Substitutions in a minibinder against MliC

The target is MliC, the membrane-bound lysozyme inhibitor of c-type lysozyme, from Roseibium aggregatum.

Target sequence: MEKINPALRQLFAVLGLFVMVTNAAAQSLSMICENPGREYQVTYTLGNREIIVNPDTEQTRYRVLAVEEAEGKLIVAAQTPNGGPAVRVHFRPYRKMEYFVDGQVFQTDGCY

Starting minibinder sequence: QMSFAEFHQKAARSGQEPFIELLRKFHAEYKRRAEGAESEEEAKRIFREVFDEVYEEYLRIKAEQQ

Here is the predicted structure of the unmutated complex.
């Protein structure tokens, strides 16, 4: 009774992951970023795995490739389909938006 | 005038190779011109100059696609 079958433990872990992923599908994080003289909104939709710039106006959509979520960090790497422009979006510990060209960060915008 | 962030976003939104190639051209040309820059102000000036040239090409390509 006190010993849980290893396969049953794995099933619970898988079910827990499904539940968390399902709940995360409704969640999003937003921040405001700026470059000289202009502000724009950056939204991470966890369930859809997208970064959306200016979701309420002329949207730019990036598909999430990777998420670094360690204690105190939330950093999202994203790229347009077909290997197009890429960004790396930091929500924690400091908010910023990194723009990539040819695999290198070319410009960084502060966010809040 | 459009900022670099806006230009990067527009290239991303379009998904079209000519605009993505313009980003690469901007990056390469800026690195080339700014390699010898001796101050932050000189590098900023070069950035604006190169970006203005690339943005004019962007506008020309947009117009030709209509």
């Amino acid at each position: 009774m006190e010993k849980i079958n290893p396969a049953l433990r794995q099933l619970f872990a898988v079910l827990g992951l499904f539940v968390m992923v399902t709940n995360a599908a409704a969640q999003s994080l937003s921040m405001i970023c700026e470059n000289p003289g202009r502000e724009y909104q950056v939204t991470y939709t966890l369930g859809n795995r997208e970064i959306i710039v200016n979701p309420d106006t002329e949207q730019t959509r990036y598909r999430v490739l990777a998420v670094e979520e360690a204690e105190g960090k939330l950093i999202v790497a994203a790229q347009t389909p077909n290997g197009g422009p890429a960004v790396r979006v930091h929500f924690r510990p400091y908010r910023k938006m990194e723009y990539f060209v040819d695999g290198q960060v070319f410009q960084t915008d502060g966010c809040y | 005038q459009m900022s670099f962030a806006e230009f990067h976003q527009k290239a991303a939104r379009s998904g079209q190779e000519p605009f993505i190639e313009l980003l690469r051209k901007f990056h390469a040309e800026y690195k080339r011109r700014a390699e010898g820059a001796e101050s932050e102000e000189e590098a900023k000036r070069i950035f604006r100059e190169v970006f203005d040239e690339v943005y004019e090409e962007y506008l020309r390509i947009k117009a030709e696609q209509q």

Every structure and every effect on binding described here comes from computation, not from experiment.

Round 1 makes two substitutions in the binder's second helix, Phe26Met and Tyr30Leu. Both original rings rest against target Phe106. Computed binding goes down, and the starting design remains the current lead. The variant cannot be placed reliably on the target. Flat aromatic rings may fit Phe106 better than methionine and leucine do, though the two effects cannot be separated.

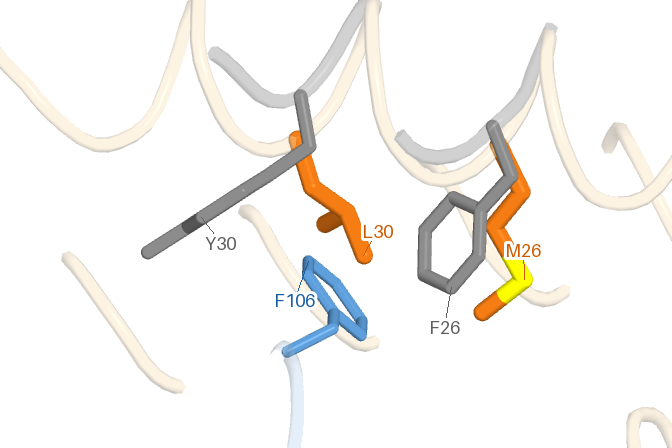
Phe26Met and Tyr30Leu near target Phe106, with old side chains in gray, new ones in orange and target residues in blue. Dashes in these pictures mark polar contacts in a single prediction; the text goes by what most predictions agree on, which may be fewer bonds.

Round 2 tries His27Ala, also in the second helix, where the histidine touches target Val101 and Phe106. The substitution is predicted to boost binding greatly, and this design becomes the current lead. Alanine keeps both contacts. Elsewhere, the backbone of binder Ala5 gains a hydrogen bond to target Gln107, binder Gln1 and Ser3 lose theirs to target Arg38 and Asn35, and binder Phe4 leaves target Tyr99. A methyl group probably suits this hydrophobic patch better than a bulky, polar ring, letting the binder settle differently.

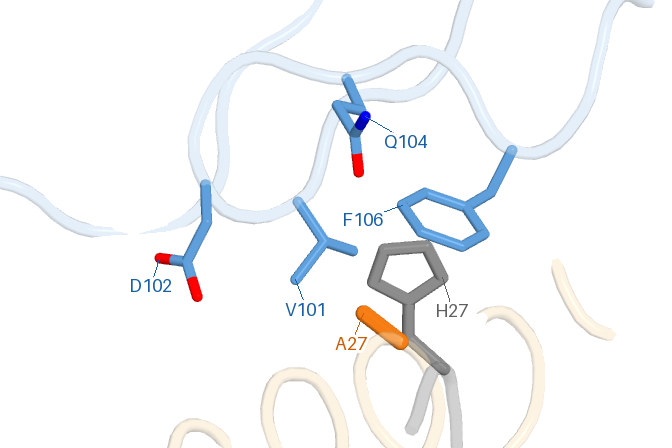
His27Ala beside target Val101, Asp102, Gln104 and Phe106.

In round 3, Tyr30Arg replaces one of the binder's rings lying against target Phe106. The variant ranks far worse than the current lead. Arginine still reaches Phe106, but the hydrogen bond from binder Ala5 to target Gln107 disappears, while binder Gln1 and Phe4 regain their earlier contacts. A flexible, charged side chain is probably a poor replacement for a ring that covers a nonpolar surface.

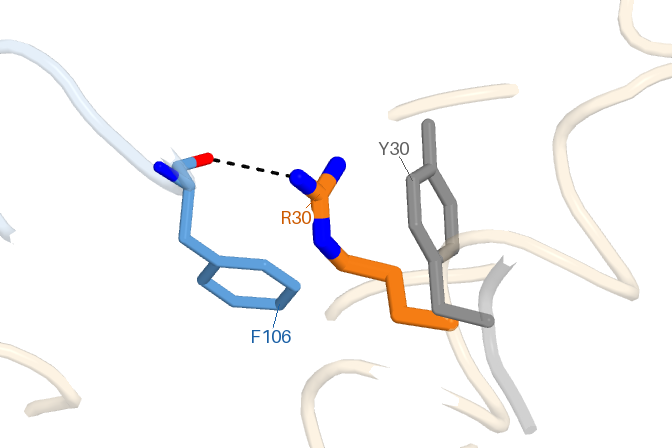
Tyr30Arg next to target Phe106.

Round 4 moves to the first helix with His8Asn. This histidine sits against target Pro85 and Tyr99 and hydrogen-bonds to the backbone of target Phe100. Predicted binding is sharply reduced, so histidine stays. No dependable binding arrangement emerges. Asparagine can also form hydrogen bonds, so the site may depend on the way histidine combines a flat packing surface with a suitably placed polar nitrogen.

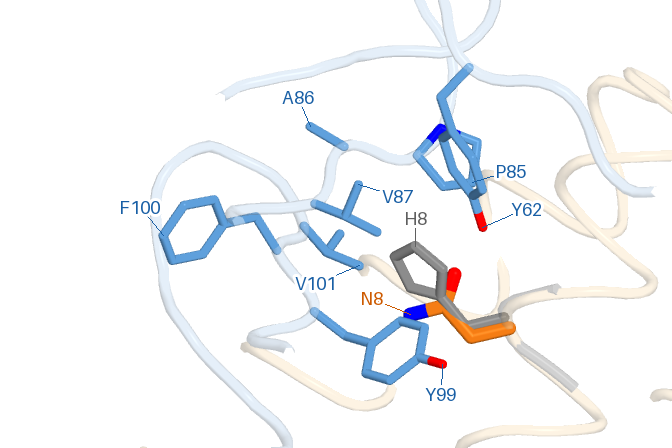
His8Asn among target residues including Pro85, Tyr99 and Phe100.

Round 5 pairs His8Ser with Arg24Lys. Binder His8 bonds to the target backbone, while Arg24, in the second helix, forms a salt bridge with target Asp102. The pair is computed to be highly unfavorable and is dropped. Its position on the target is uncertain. Lysine preserves the positive charge, whereas serine gives up both the ring and its reach, making His8Ser the likelier, though unproven, cause.

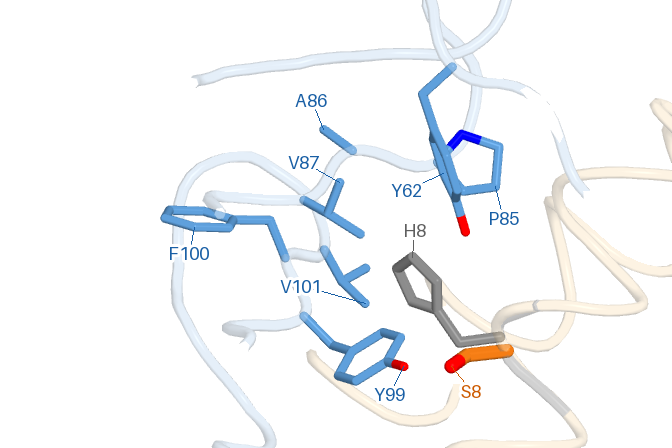
His8Ser, overlaid on the earlier design's pose, near target Pro85, Tyr99 and Phe100.

Round 6 introduces Pro18Ala and Glu35Ala in the binder's second helix, where neither original residue has a lasting contact with the target. Computed binding goes up, and both substitutions join the current lead. The alanines make no lasting contact either, but binder Lys31 gains a hydrogen bond to target Gln104. Alanine favors helices and may steady this one, although the contacts do not reveal which substitution matters or why.

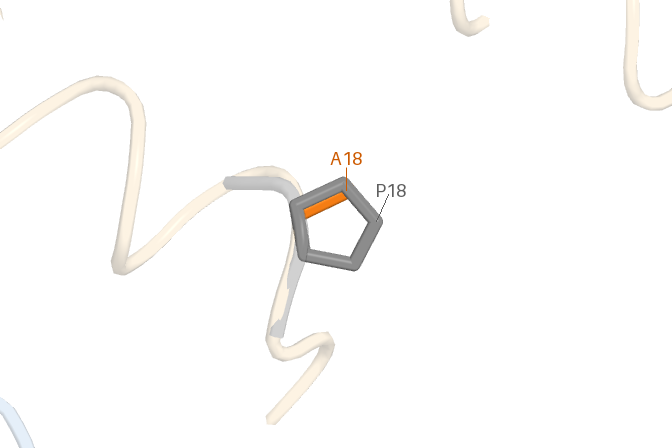
Pro18Ala, with no target residue close enough to be drawn.

Round 7 combines His8Phe and Ala12Ser in the first helix. Both original residues touch target Pro85, with His8 also bonding to target Phe100 and Ala12 meeting target Tyr62. The design ranks far worse and is set aside. Phenylalanine contacts target Tyr62, Pro85, Val87 and Tyr99, and serine adds a hydrogen bond to Tyr62. However, the bonds to target Phe100 and Gln107 are gone, and binder Leu23 leaves target Val101. The added contacts apparently fail to repay these losses.

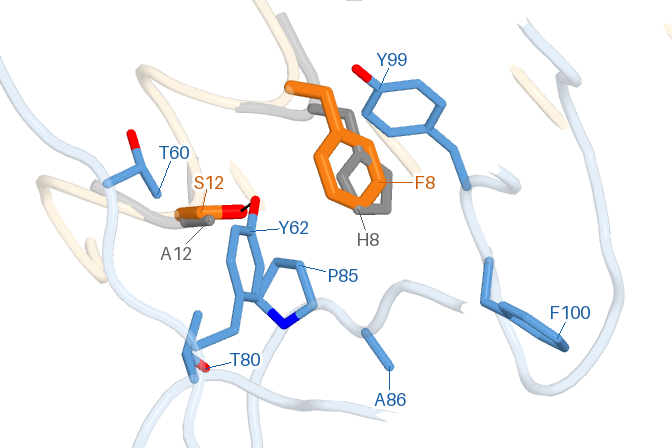
His8Phe and Ala12Ser with target residues including Tyr62, Pro85, Tyr99 and Phe100.

Round 8 tests Arg13His with Ala27Arg. Arg13, in the first helix, lies along target Glu58, Gln59 and Thr60, forming a salt bridge to Glu58 and a hydrogen bond to Thr60. Binder Ala27 touches target Val101 and Phe106. Together the substitutions are predicted to diminish binding greatly, and neither is kept. His13 trades the salt bridge and the Thr60 bond for a hydrogen bond to the Gln59 backbone. Arg27 keeps alanine's contacts, reaches target Asp102 and hydrogen-bonds to target Gln104 and the Val101 backbone. The lost charge pairing, the bulk at position 27, or both may outweigh these gains.

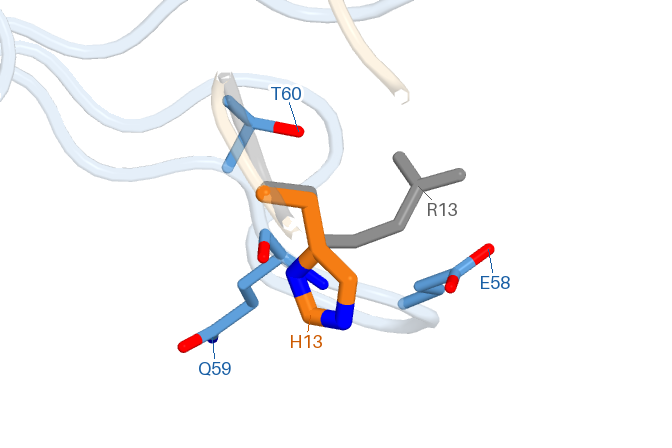
Arg13His beside target Glu58, Gln59 and Thr60.

In round 9 the substitutions are His8Glu and Ala27Val, replacing the histidine at target Pro85, Tyr99 and Phe100 and the alanine at target Val101 and Phe106. Computed binding goes down steeply, leaving the current lead in place. The model finds no trustworthy fit. Glutamate would bring a charge into largely nonpolar surroundings, and branched valine may crowd its site, so either could contribute.

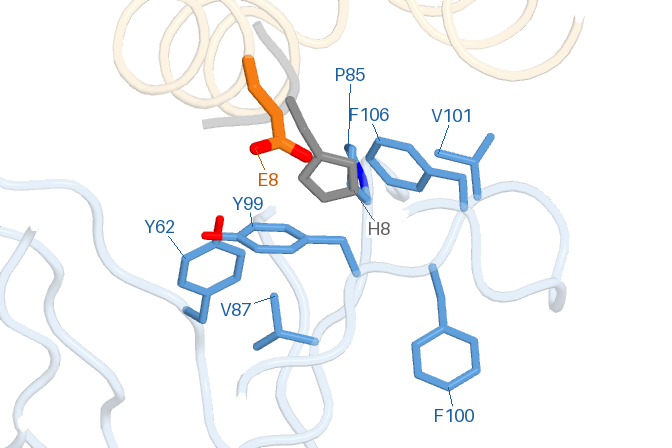
His8Glu among target residues including Pro85, Tyr99, Phe100 and Phe106.

Round 10 makes the substitutions Arg13Lys and Phe26Tyr. The arginine bonds to target Glu58 and Thr60, and the phenylalanine leans on target Phe106. Predicted binding is much reduced, and the pair is discarded. Tyrosine still meets Phe106, and lysine touches Glu58 and Thr60 but forms neither the salt bridge nor the hydrogen bond. Binder Lys31 also loses its bond to target Gln104, while binder His8 gains one to the backbone of target Ala86. Arginine's forked tip may offer a geometry that charge alone cannot supply, although the tyrosine could share the blame.

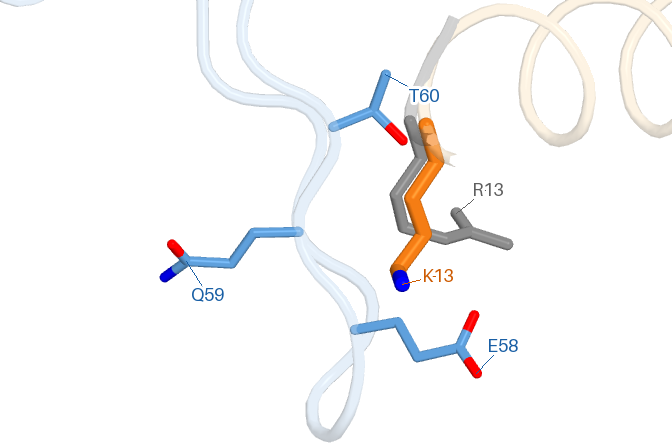
Arg13Lys alongside target Glu58, Gln59 and Thr60.

Round 11 places two leucines in the first helix, Ala5Leu and His8Leu. Both original residues contact target Tyr99, and they hydrogen-bond to target Gln107 and Phe100, respectively. The combination is computed to be very unfavorable and is not carried forward. There is no reliable complex to inspect. Leucine's side chain cannot make histidine's hydrogen bond, and it may also be too large for position 5.

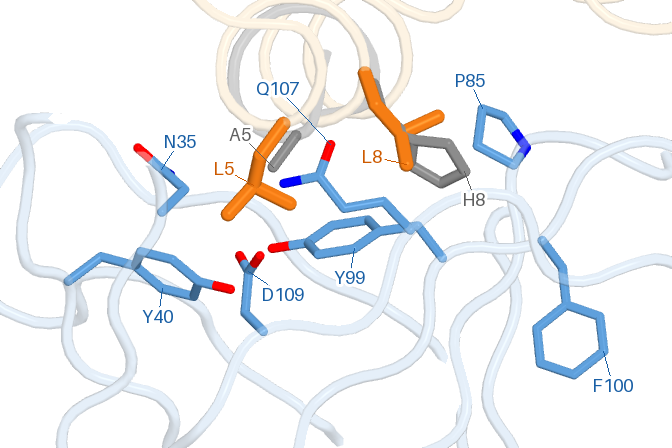
Ala5Leu and His8Leu, overlaid on the earlier design's pose, near target Pro85, Tyr99, Phe100 and Gln107.

Round 12 brings Ala12Glu and Tyr30Pro. The alanine nestles against target Tyr62 and Pro85, and the tyrosine against target Phe106. This variant ranks far worse, so the current lead stands. How it would sit on the target is unclear. Glutamate probably puts bulk and charge into a snug site, while proline removes an aromatic ring and tends to disrupt the middle of a helix.

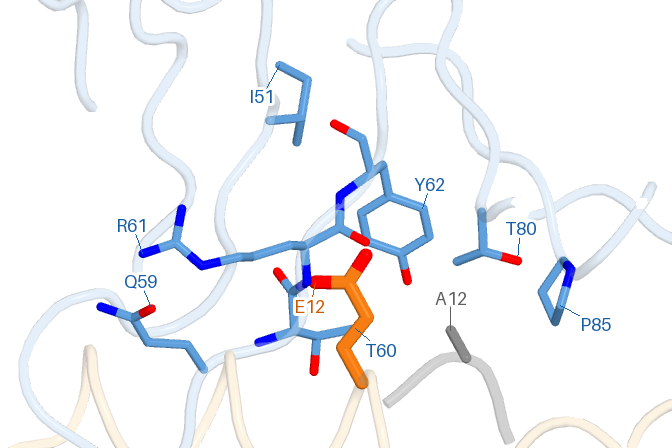
Ala12Glu, overlaid on the earlier design's pose, near target Thr60, Tyr62, Thr80 and Pro85.

Round 13 applies Phe4Ile in the first helix and Phe47Ile in the third. Both rings contact target Phe106, and Phe4 also meets target Gln107. Computed binding goes down by a wide margin, and both phenylalanines stay. Ile4 keeps only the Phe106 contact, and Ile47 merely grazes that ring. Binder Ala27 loses Phe106 and the hydrogen bonds to target Gln104 and Gln107 vanish, although binder His8 picks up Phe106 and target Ala86. The shorter, branched side chains probably enclose Phe106 less well.

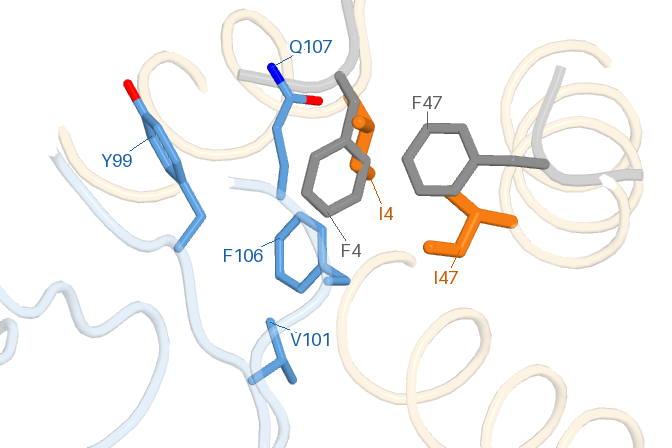
Phe4Ile and Phe47Ile with target Tyr99, Val101, Phe106 and Gln107.

Round 14 alters the second helix with Phe19Asp and Lys31Val. The phenylalanine has no persistent target contact, while the lysine hydrogen-bonds to target Gln104. Predicted binding is improved, and the variant becomes the current lead. Asp19 likewise stays out of the interface, while Val31 exchanges the hydrogen bond for contact with target Phe106. Binder Phe4 gains target Val101, but binder Ala5 loses its bond to target Gln107, and binder Leu23 and Phe26 ease away from target Pro85 and Phe106, respectively. Valine's nonpolar cover for Phe106 is a plausible reason for the gain, though Asp19 may contribute indirectly.

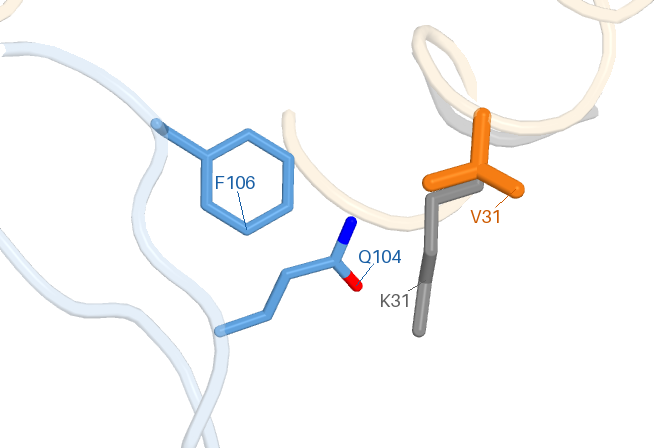
Lys31Val beside target Gln104 and Phe106.

Round 15 tries Ala27His, restoring the starting residue where alanine meets target Val101 and Phe106. The substitution is predicted to diminish binding severely, and alanine is retained. The variant has no well-defined placement. As a single substitution, it agrees with round 2 and supports the inference that histidine is too large or too polar here.

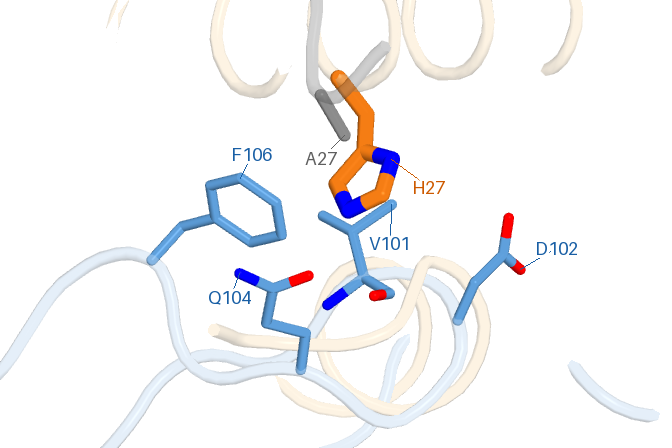
Ala27His, overlaid on the earlier design's pose, near target Val101, Asp102, Gln104 and Phe106.

Round 16 couples His8Ile with Ala27Tyr, changing the residue bonded to target Phe100 and the one tucked against target Val101 and Phe106. The result ranks far worse than the current lead and is dropped. The binder shifts on the target. Ile8 touches target Tyr99 and Phe106 but lacks the Phe100 bond, Tyr27 keeps only Phe106, and neither Ile8 nor binder Ala12 reaches target Pro85. Losing a polar anchor while adding a large ring plausibly pushes the helices out of position.

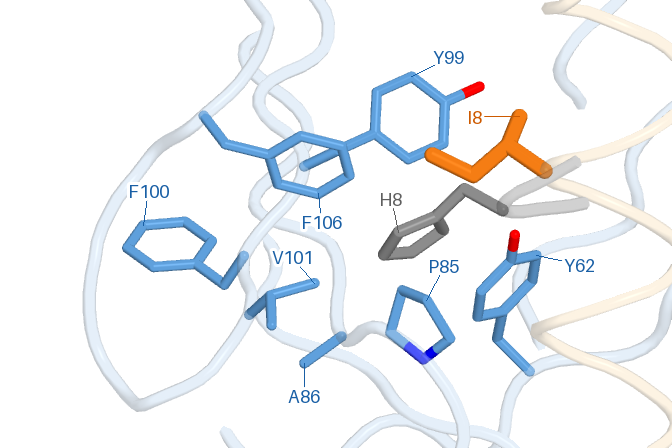
His8Ile among target residues including Pro85, Tyr99, Phe100 and Phe106.

Round 17 joins Ala5Leu to Phe26Leu. The alanine rests on target Tyr99, while the phenylalanine now only brushes target Phe106. Predicted binding is greatly reduced, and neither substitution is adopted. Leu5 contacts target Asn35 as well as Tyr99, and Leu26 has no stable target contact. Binder Ile20 loses target Pro85, and binder Arg24 loses its salt bridge to target Asp102. Extra bulk at position 5 or altered packing around position 26 may tilt the second helix away.

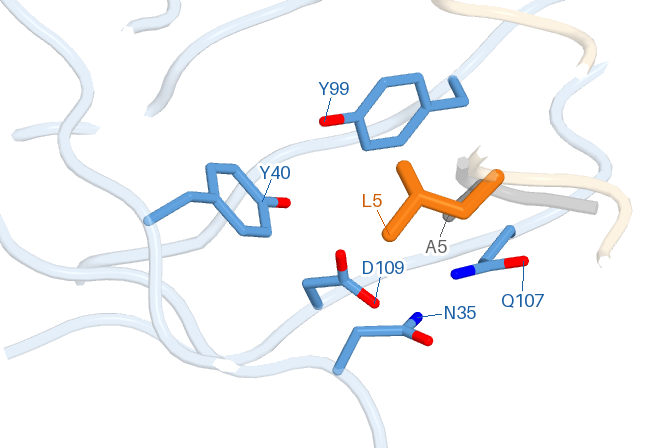
Ala5Leu with target Asn35, Tyr40, Tyr99, Gln107 and Asp109.

The best design overall comes from round 14 and carries His27Ala, Pro18Ala, Glu35Ala, Phe19Asp and Lys31Val. It ranks far better than the starting design, and its interface is predicted with confidence.

Final sequence: QMSFAEFHQKAARSGQEADIELLRKFAAEYVRRAAGAESEEEAKRIFREVFDEVYEEYLRIKAEQQ

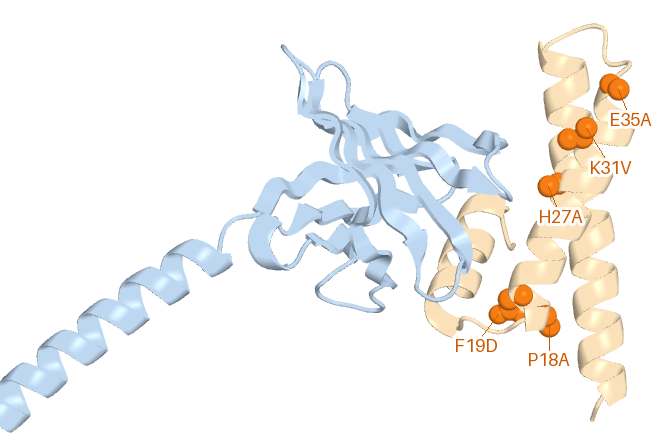
The whole final complex, with the target in pale blue, the binder in pale orange and side chains that differ from the start as orange spheres.

The predictions favor a binder that surrounds target Val101 and Phe106 with nonpolar surface. Binder Phe4, Tyr30 and Phe47 supply aromatic rings, Leu23 and Val31 add aliphatic contacts, and position 27 does best as a small alanine. Toward target Tyr62, Pro85 and Tyr99, they favor histidine at binder position 8, which both packs and hydrogen-bonds to the target's Phe100 backbone. Binder Ala5, Gln9, Ala12 and Ile20 complete that patch, while Arg13 and Arg24 pair with the acidic target loop residues Glu58 and Asp102.

The clearest things to avoid, each isolated by a single substitution, are histidine at binder position 27, arginine at 30 and asparagine at 8. Paired substitutions suggest, less firmly, avoiding other replacements for His8, larger side chains at 5, 12 and 27, aliphatic replacements for the rings at 4, 26, 30 and 47, and lysine or histidine at 13. Against this target, the predictions appear to reward a close fit that preserves the His8 hydrogen bond and the salt bridges more than they reward additional contacts.